Substitutions in an antibody Fv against probable cold shock protein A

The target is a bacterial protein, probable cold shock protein A.

Target sequence: MAHGTVKWFDSKKGFGFITADDGGPDVFVDYTEVEGSGFRSLEEGQRVRFDIRRAKAGPEARGVQILR

Starting Fv, numbered sequentially along each chain: VH: QVQLVESGGGVVRPGRSLRLSCAASGFTFRRHEMNWVRQAPGKGLEWVAYISLRGNEKYYRDSVKGRFTISRDDSKNTLYLQMNSLRTEDTAVYYCARRGRLRTAIILILEGLDVWGLGTTVTVSS VL: DIVMTQSPLSLSVTPGEPASISCRSSQSLLYSDGDYVLDWYLQKPGHSPQLLIYLASNRFSGVPDRFSGSGSGTEYTLKISRVEAEDVGVYYCMQLGEFPYTFGQGTKLEIK

Computed backbone of the complex, before any changes:
Amino acid sequence: MAHGTVKWFDSKKGFGFITADDGGPDVFVDYTEVEGSGFRSLEEGQRVRFDIRRAKAGPEARGVQILR
Amino acid sequence: QVQLVESGGGVVRPGRSLRLSCAASGFTFRRHEMNWVRQAPGKGLEWVAYISLRGNEKYYRDSVKGRFTISRDDSKNTLYLQMNSLRTEDTAVYYCARRGRLRTAIILILEGLDVWGLGTTVTVSS
Amino acid sequence: DIVMTQSPLSLSVTPGEPASISCRSSQSLLYSDGDYVLDWYLQKPGHSPQLLIYLASNRFSGVPDRFSGSGSGTEYTLKISRVEAEDVGVYYCMQLGEFPYTFGQGTKLEIK
């Protein structure tokens, strides 16, 4: 379980990147990994927690939850 | 394996309706913008319609606006084209096509139409 | 609407020789927000179209390196350095910069 801050997210294209707290490479996030029942989106500066999956092009976020 | 399969084509008289379906498999359908492209017999390719990955933006070529409706059902991995008030000039092979995505370490690049179905034939004649 | 004009409309090439296909757009396809908007497709006889080049110059995965794309503004070119028998078909350029998306009229490539 990792924590980070949303670096940017394009709501129309449905993807963005998270700056991880541990200083690793930026983590890719697809809107389909954003948890919730409504419109799945993120905004720059949101605090999030997530799992990291290693992929060919770099780390990807899974199960992204917005922290309050 | 990544695949698109169209169905629902047929022979109909002008003024009738048809509904085309495009079944997607081998990829996460809801992550891709989708398009319909058609090709009249002996003619070139003609773009028909677009739907955004979330389904909330739709665009059409002028000659089909108000008659055709593109839609998607992400729970069924299926793209649709409802074709009403069909005309003889709508006679074509209809392809569904996926907009490709290439992830790099720092960005996602939208590619061209990287996966096409085999097409389904629509014939509109008296 | 952006009109895409291909030339030549038909091309007959000896195997092993180069081929060049031009595509002209009625307005610039270079967008300041970083989107690249010109693709090249090949439709082999009896098949669906297949992507060759996207964003004017990027080869799609699995496309042989004898295919290359170039251009800017309103002028774009697809080159085949050494034509092979499997390259026969109709080549289309397509702009995806603004709706409605539009294709060129196609260039039929044949082997002499």

All structures and binding effects described here are computed, and none is measured.

If VH R30A is made, the Fv is predicted to bind the target far worse. In the starting design, VH Arg30 of CDR-H1 hydrogen-bonds through its backbone to target Tyr31, rests against target Thr32 and lies near the like charge of target Arg40. The variant cannot be placed reliably on the target, so its contacts do not explain the loss. The starting Fv remains the working design, on which the next variant is built.

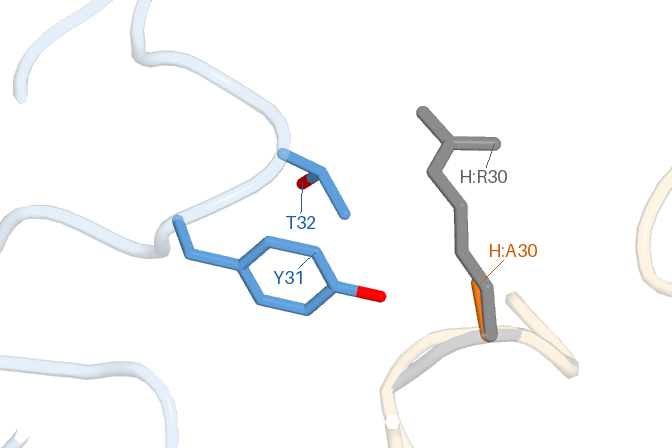
VH R30A overlaid on the working design's pose near target Tyr31 and Thr32, with the old side chain gray, the new one orange and target residues blue. Here and below, any dashes link polar atoms that lie close in one sampled model; the text counts only contacts that most of the models share.

What VH R54N and VH I107F together do to predicted binding is weaken it. VH Arg54 of CDR-H2 hydrogen-bonds to the backbone of target Ser11 and Arg40 and lies against Tyr31 and Phe39, while VH Ile107 of CDR-H3 contacts target Trp8 and Phe15. Asparagine may be too short or phenylalanine too bulky, but the variant's structure is uncertain, and both are dropped.

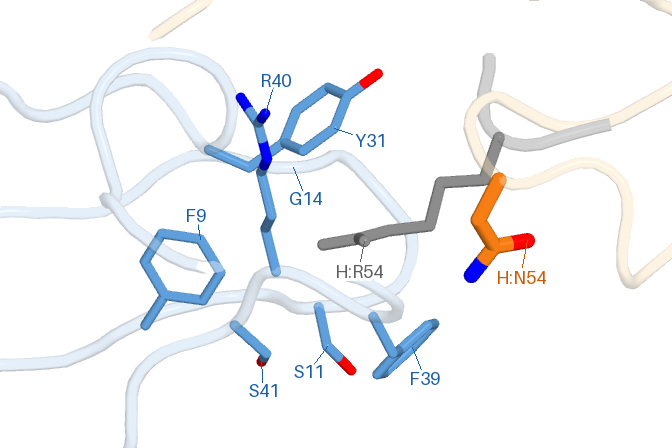
VH R54N with target Ser11, Tyr31, Phe39 and Arg40.

In the VH N56D variant, modelled binding is about as strong as in the working design. VH Asn56 of CDR-H2 has no persistent contact, and aspartate only grazes target Phe39. A negative charge here appears to be tolerated without finding a partner, and asparagine stays.

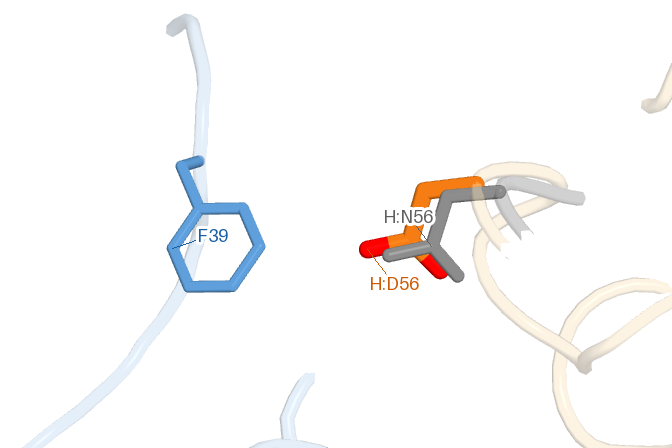
VH N56D beside target Phe39.

For VH L108W, the computed verdict is strongly destabilizing for binding. VH Leu108 of CDR-H3 sits against target Phe15 and Phe28, an aromatic surface well suited to an aliphatic side chain. Tryptophan gives no dependable binding geometry, possibly because its rigid ring does not fit the same space, and leucine is retained.

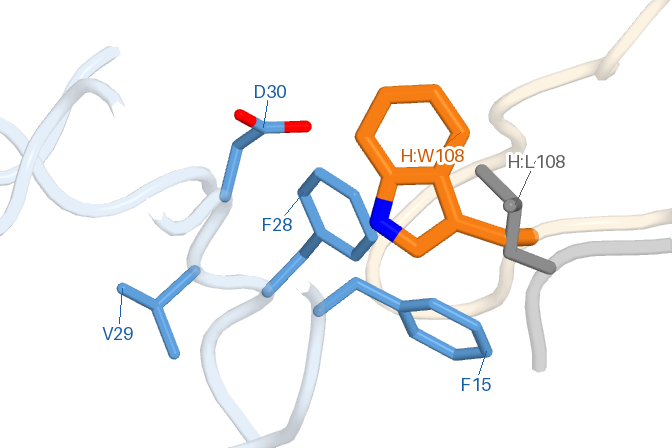
VH L108W overlaid on the working design's pose, with target Phe15 and Phe28.

Under VH L53F with VH R54S, predicted affinity moves downward. VH Leu53 of CDR-H2 contacts target Lys13 and Tyr31, beside the backbone hydrogen bonds made by VH Arg54. The pair adds bulk at one position and removes reach at the next, but the resulting complex is poorly defined and either could be responsible. Neither is kept.

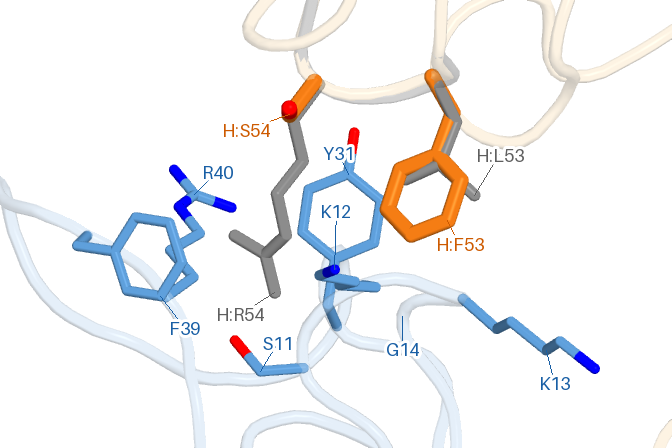
VH L53F and R54S overlaid on the working design's pose, with target Lys13, Tyr31, Phe39 and Arg40.

If VH T104V is introduced, the Fv is expected to bind much more weakly. VH Thr104 of CDR-H3 only brushes target Phe17 and Ala57, which does not account for so large a loss, and the variant has no trustworthy placement. Valine is similar in size but lacks the hydroxyl, which may help shape the loop. Threonine stays.

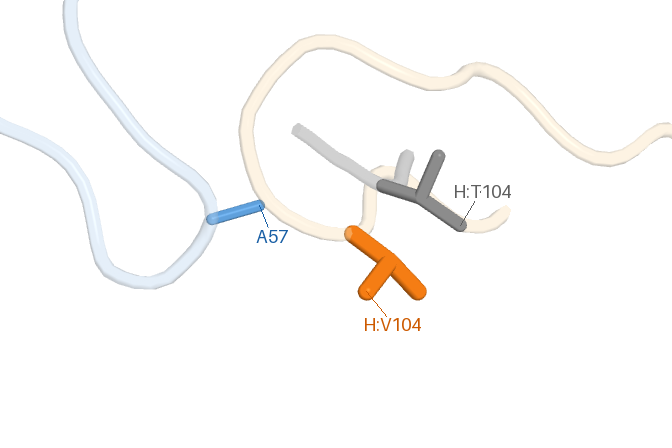
VH T104V overlaid on the working design's pose, next to target Ala57.

The predicted effect of VH R31K is to weaken binding. VH Arg31 of CDR-H1 forms salt bridges with target Asp30 and Glu33 and a hydrogen bond with Thr32. The lysine's contacts are unresolved, but since it preserves the charge, the loss suggests that this acidic patch favors the broad, multiply hydrogen-bonding guanidinium group. Arginine is retained.

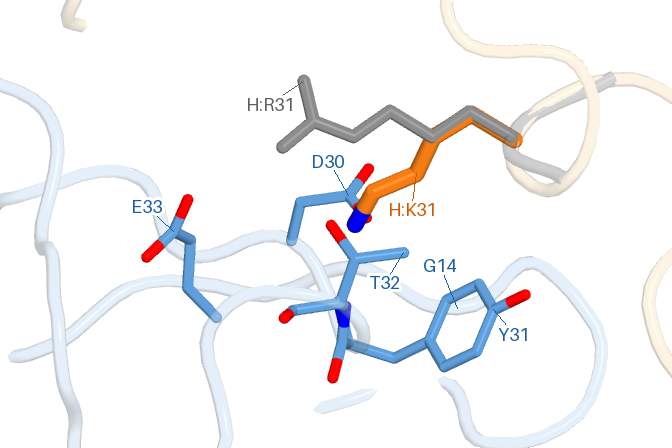
VH R31K overlaid on the working design's pose, with target Asp30, Thr32 and Glu33.

In the variant combining VH R31Y and VH R54Y, computed binding is weaker than in the working design. Tyrosine cannot reproduce the salt bridges of VH Arg31, and it may be poorly shaped to reach the target backbone as VH Arg54 does. The new contacts are uncertain and the effects inseparable, and both substitutions are discarded.

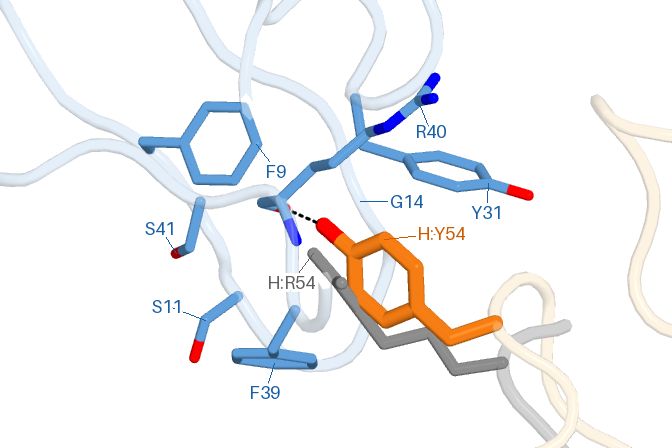
VH R54Y with target Ser11, Tyr31, Phe39 and Arg40.

The pairing of VH I106R with VL D35N is predicted to be roughly neutral for binding. At VH position 106 in CDR-H3, arginine skims target Trp8 and Phe17 just as isoleucine does. VL position 35 in CDR-L1 makes no lasting contact with either side chain. Such marginal involvement plausibly explains the tolerance, and the working design is unchanged.

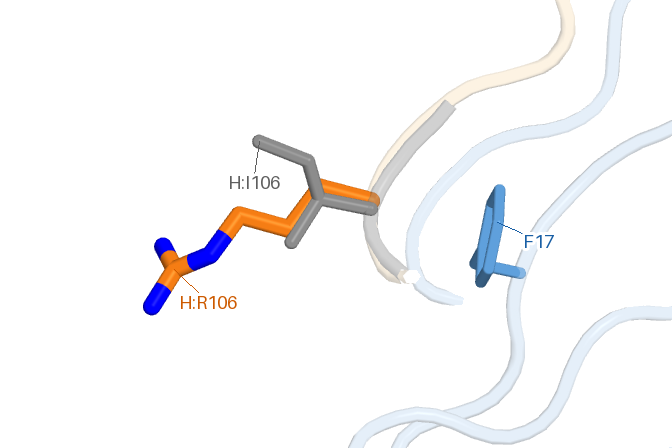
VH I106R near target Phe17.

Under VH R30A with VH L108I, modelled affinity falls sharply. Alanine removes the side chain lying against target Thr32, and isoleucine shifts the branch point of the residue facing target Phe15 and Phe28. No reliable complex emerges. Because R30A alone is already very unfavorable in this background, the result says little about isoleucine, and the pair is set aside.

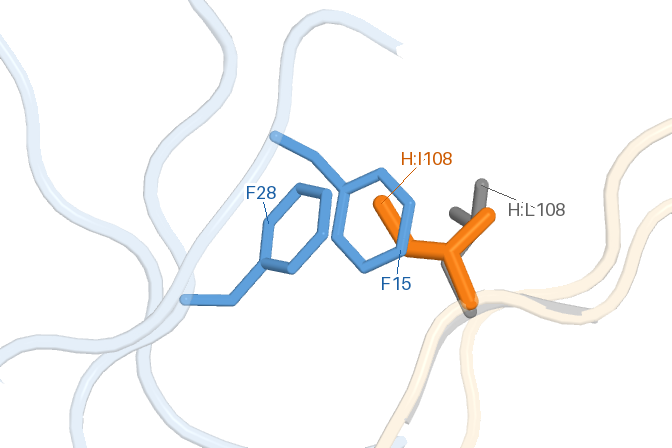
VH L108I overlaid on the working design's pose, with target Phe15 and Phe28.

If VH E57D and VH I106S are made together, the Fv is predicted to bind worse. VH Glu57 of CDR-H2 forms a salt bridge with target Lys12 that the shorter aspartate may not reach, while serine offers less surface toward target Trp8 and Phe17 than isoleucine. The variant's placement is too doubtful to test either idea, and neither substitution is kept.

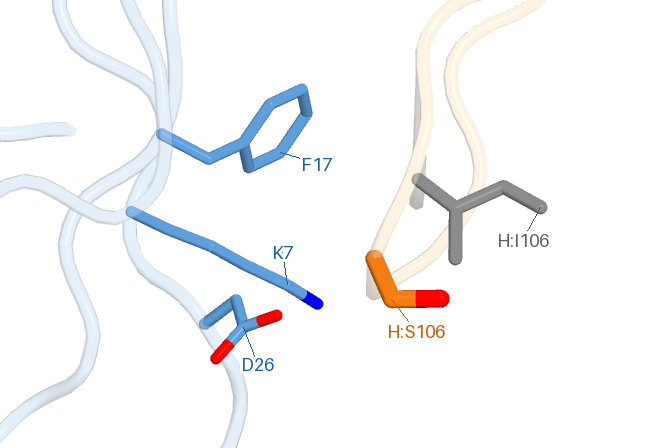
VH I106S with target Lys7, Phe17 and Asp26.

What VH R30H and VH R103A do to computed binding is weaken it greatly. VH Arg103 of CDR-H3 lies along target Phe28, Ala57 and Gly58, hydrogen-bonds to the backbone of Gly58 and Pro59, and pairs with Glu60. Alanine has neither the length nor the charge for that role. However, the complex is unresolved and VH position 30 is also sensitive, so the loss cannot be assigned to R103A alone. Both are rejected.

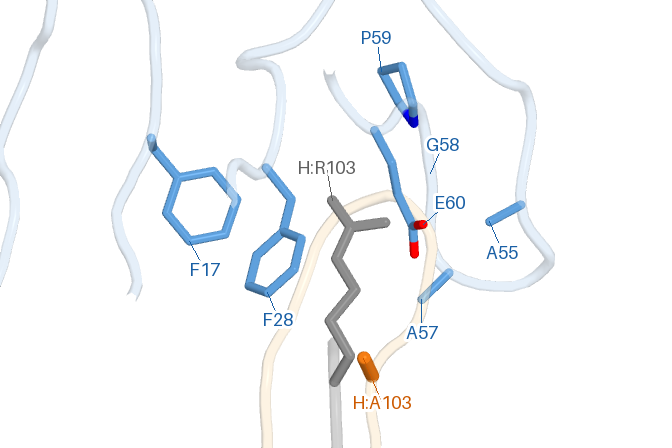
VH R103A overlaid on the working design's pose, with target Phe28, Ala57, Gly58, Pro59 and Glu60.

In the variant carrying VH R101Y and VH T104F, predicted binding is far weaker than in the working design. Tyrosine removes the charge with which VH Arg101 of CDR-H3 engages target Asp30, and phenylalanine replaces a threonine where even valine is unfavorable. Either could explain why the Fv finds no clear orientation, and neither is carried forward.

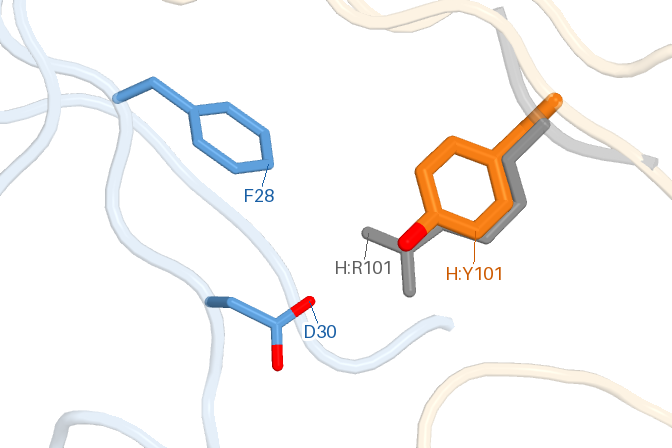
VH R101Y overlaid on the working design's pose, with target Phe28 and Asp30.

For VH R54Q with VH I106R, the computed verdict is strongly stabilizing for binding. VH Gln54 gives up the hydrogen bond to target Ser11, keeps the one to the Arg40 backbone, and now lies against Arg40 as well as Tyr31 and Phe39. VH Arg106 still only grazes target Trp8 and Phe17. Elsewhere, VH Asn56 settles against target Phe39, and VH Ile107 loses its contact with target Trp8.

A neutral amide may preserve hydrogen bonding while removing a positive charge from the vicinity of target Arg40. The earlier neutral variant containing I106R also points toward glutamine, although R54Q is not tested alone. Both substitutions enter the working design.

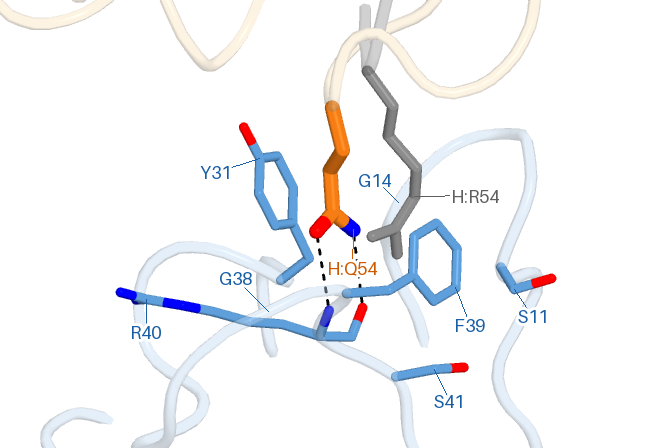
VH R54Q with target Ser11, Tyr31, Phe39 and Arg40.

Under VH R30A, made in this new background, predicted affinity moves upward. Alanine keeps the backbone hydrogen bond to target Tyr31, loses the contact with Thr32 and removes the like charge near Arg40. Relief of repulsion is a plausible benefit, but the contacts do not explain why the same substitution is so unfavorable in the starting Fv. Its effect evidently depends on the rest of the design, and here it is carried forward.

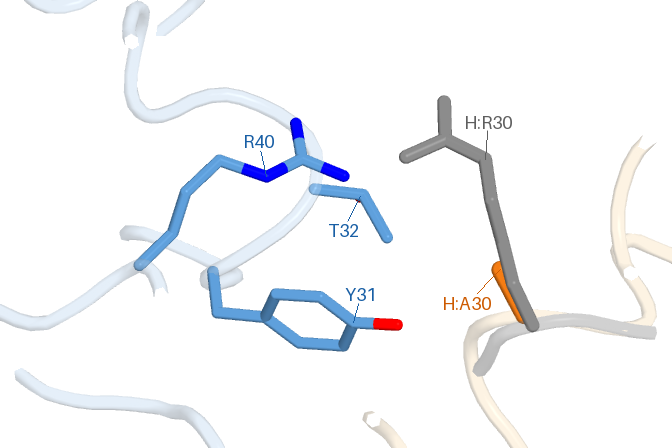
VH R30A with target Tyr31, Thr32 and Arg40.

If VH Q54N and VH R101H are made, the Fv is expected to bind far worse. Asparagine shortens the amide side chain that reaches the target Arg40 backbone, and histidine, mostly uncharged at neutral pH, is unlikely to maintain the salt bridge to target Asp30. Both explanations remain inferences, since the variant has no well-defined complex. The pair is dropped.

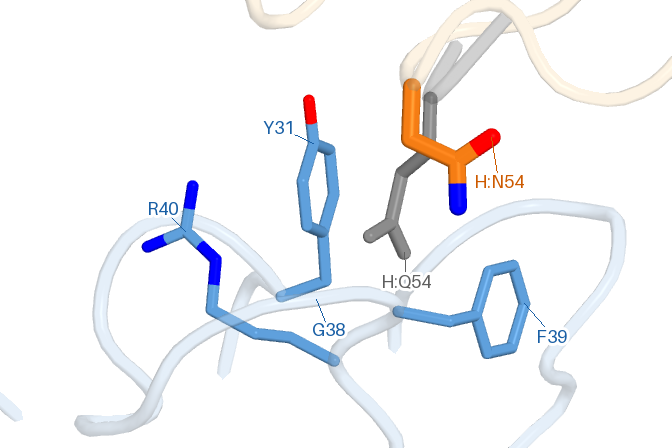
VH Q54N overlaid on the working design's pose, with target Tyr31, Phe39 and Arg40.

What VH I107T and VL Y31D together do to predicted binding is strengthen it. VH Ile107 rests on target Phe15, whereas threonine makes only glancing contact with Phe15 and Phe17. VL position 31 in CDR-L1 has no persistent contact before or after, so direct contacts do not explain the gain. The added negative charge might complement the target's lysines, but neither substitution is isolated. Both join the working design.

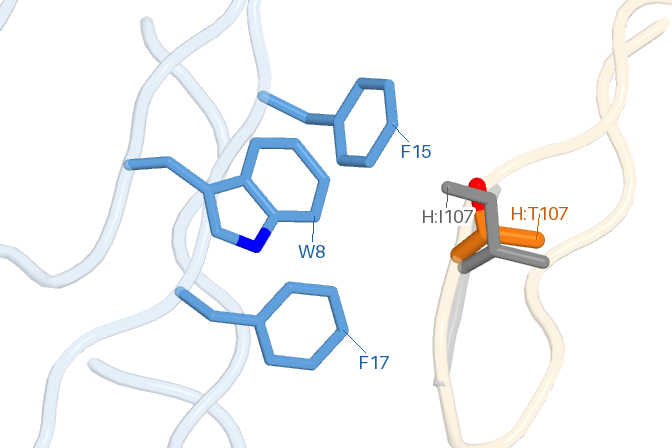
VH I107T with target Trp8, Phe15 and Phe17.

In the VH Q54L variant, modelled binding is weaker than in the working design. Leucine still contacts target Tyr31 but loses Phe39 and Arg40, including the backbone hydrogen bond, and VH Asn56 also disengages from target Phe39. Because the side chains are similar in size, this suggests that glutamine's polar tip helps hold CDR-H2 against the target loop. Glutamine is retained.

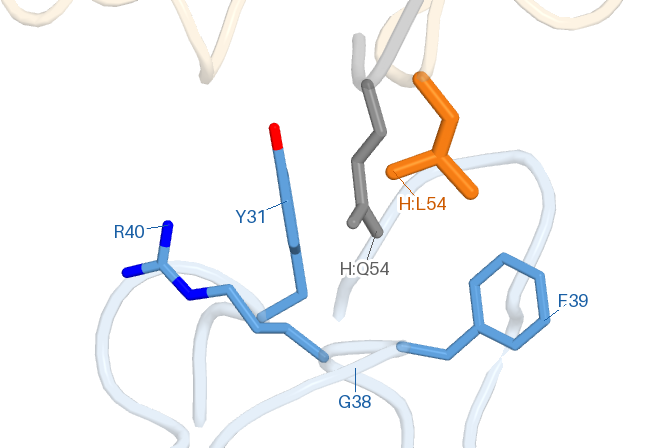
VH Q54L with target Tyr31, Phe39 and Arg40.

The best design overall carries VH R30A, R54Q, I106R and I107T together with VL Y31D. It is predicted to bind far better than the starting Fv, and its interface is modelled with confidence.

Final Fv: VH: QVQLVESGGGVVRPGRSLRLSCAASGFTFARHEMNWVRQAPGKGLEWVAYISLQGNEKYYRDSVKGRFTISRDDSKNTLYLQMNSLRTEDTAVYYCARRGRLRTARTLILEGLDVWGLGTTVTVSS VL: DIVMTQSPLSLSVTPGEPASISCRSSQSLLDSDGDYVLDWYLQKPGHSPQLLIYLASNRFSGVPDRFSGSGSGTEYTLKISRVEAEDVGVYYCMQLGEFPYTFGQGTKLEIK

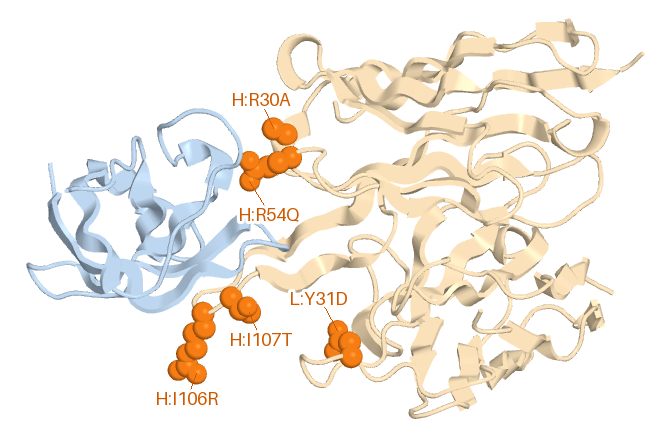
The whole final complex, with the target pale blue, the Fv pale orange and the side chains that differ from the start as orange spheres.

The predictions favor a binder that places positive charge where the target is acidic. That means arginine at VH 31 for target Asp30 and Glu33, at VH 101 for Asp30, and at VH 103 for Glu60 and the adjacent backbone, although only position 31 is tested alone. They also favor moderately sized aliphatic side chains, with VH Leu108 on target Phe15 and Phe28, VH Leu53 on target Lys13 and Tyr31, and VH Leu110 on target Lys13. In the final model VL Asp33 pairs with that same lysine, while the initial salt bridge from VH Glu57 to target Lys12 is absent.

Near target Tyr31, Phe39 and Arg40, the preference is for neutral residues: glutamine at VH 54, long enough to hydrogen-bond to the target backbone, and alanine at VH 30, which helps once R54Q and I106R are present. VH 106 can accommodate arginine and VH 107 threonine. The predictions argue against lysine at VH 31, leucine at VH 54, valine at VH 104 and tryptophan at VH 108, and against assuming that a substitution keeps its effect after other positions change.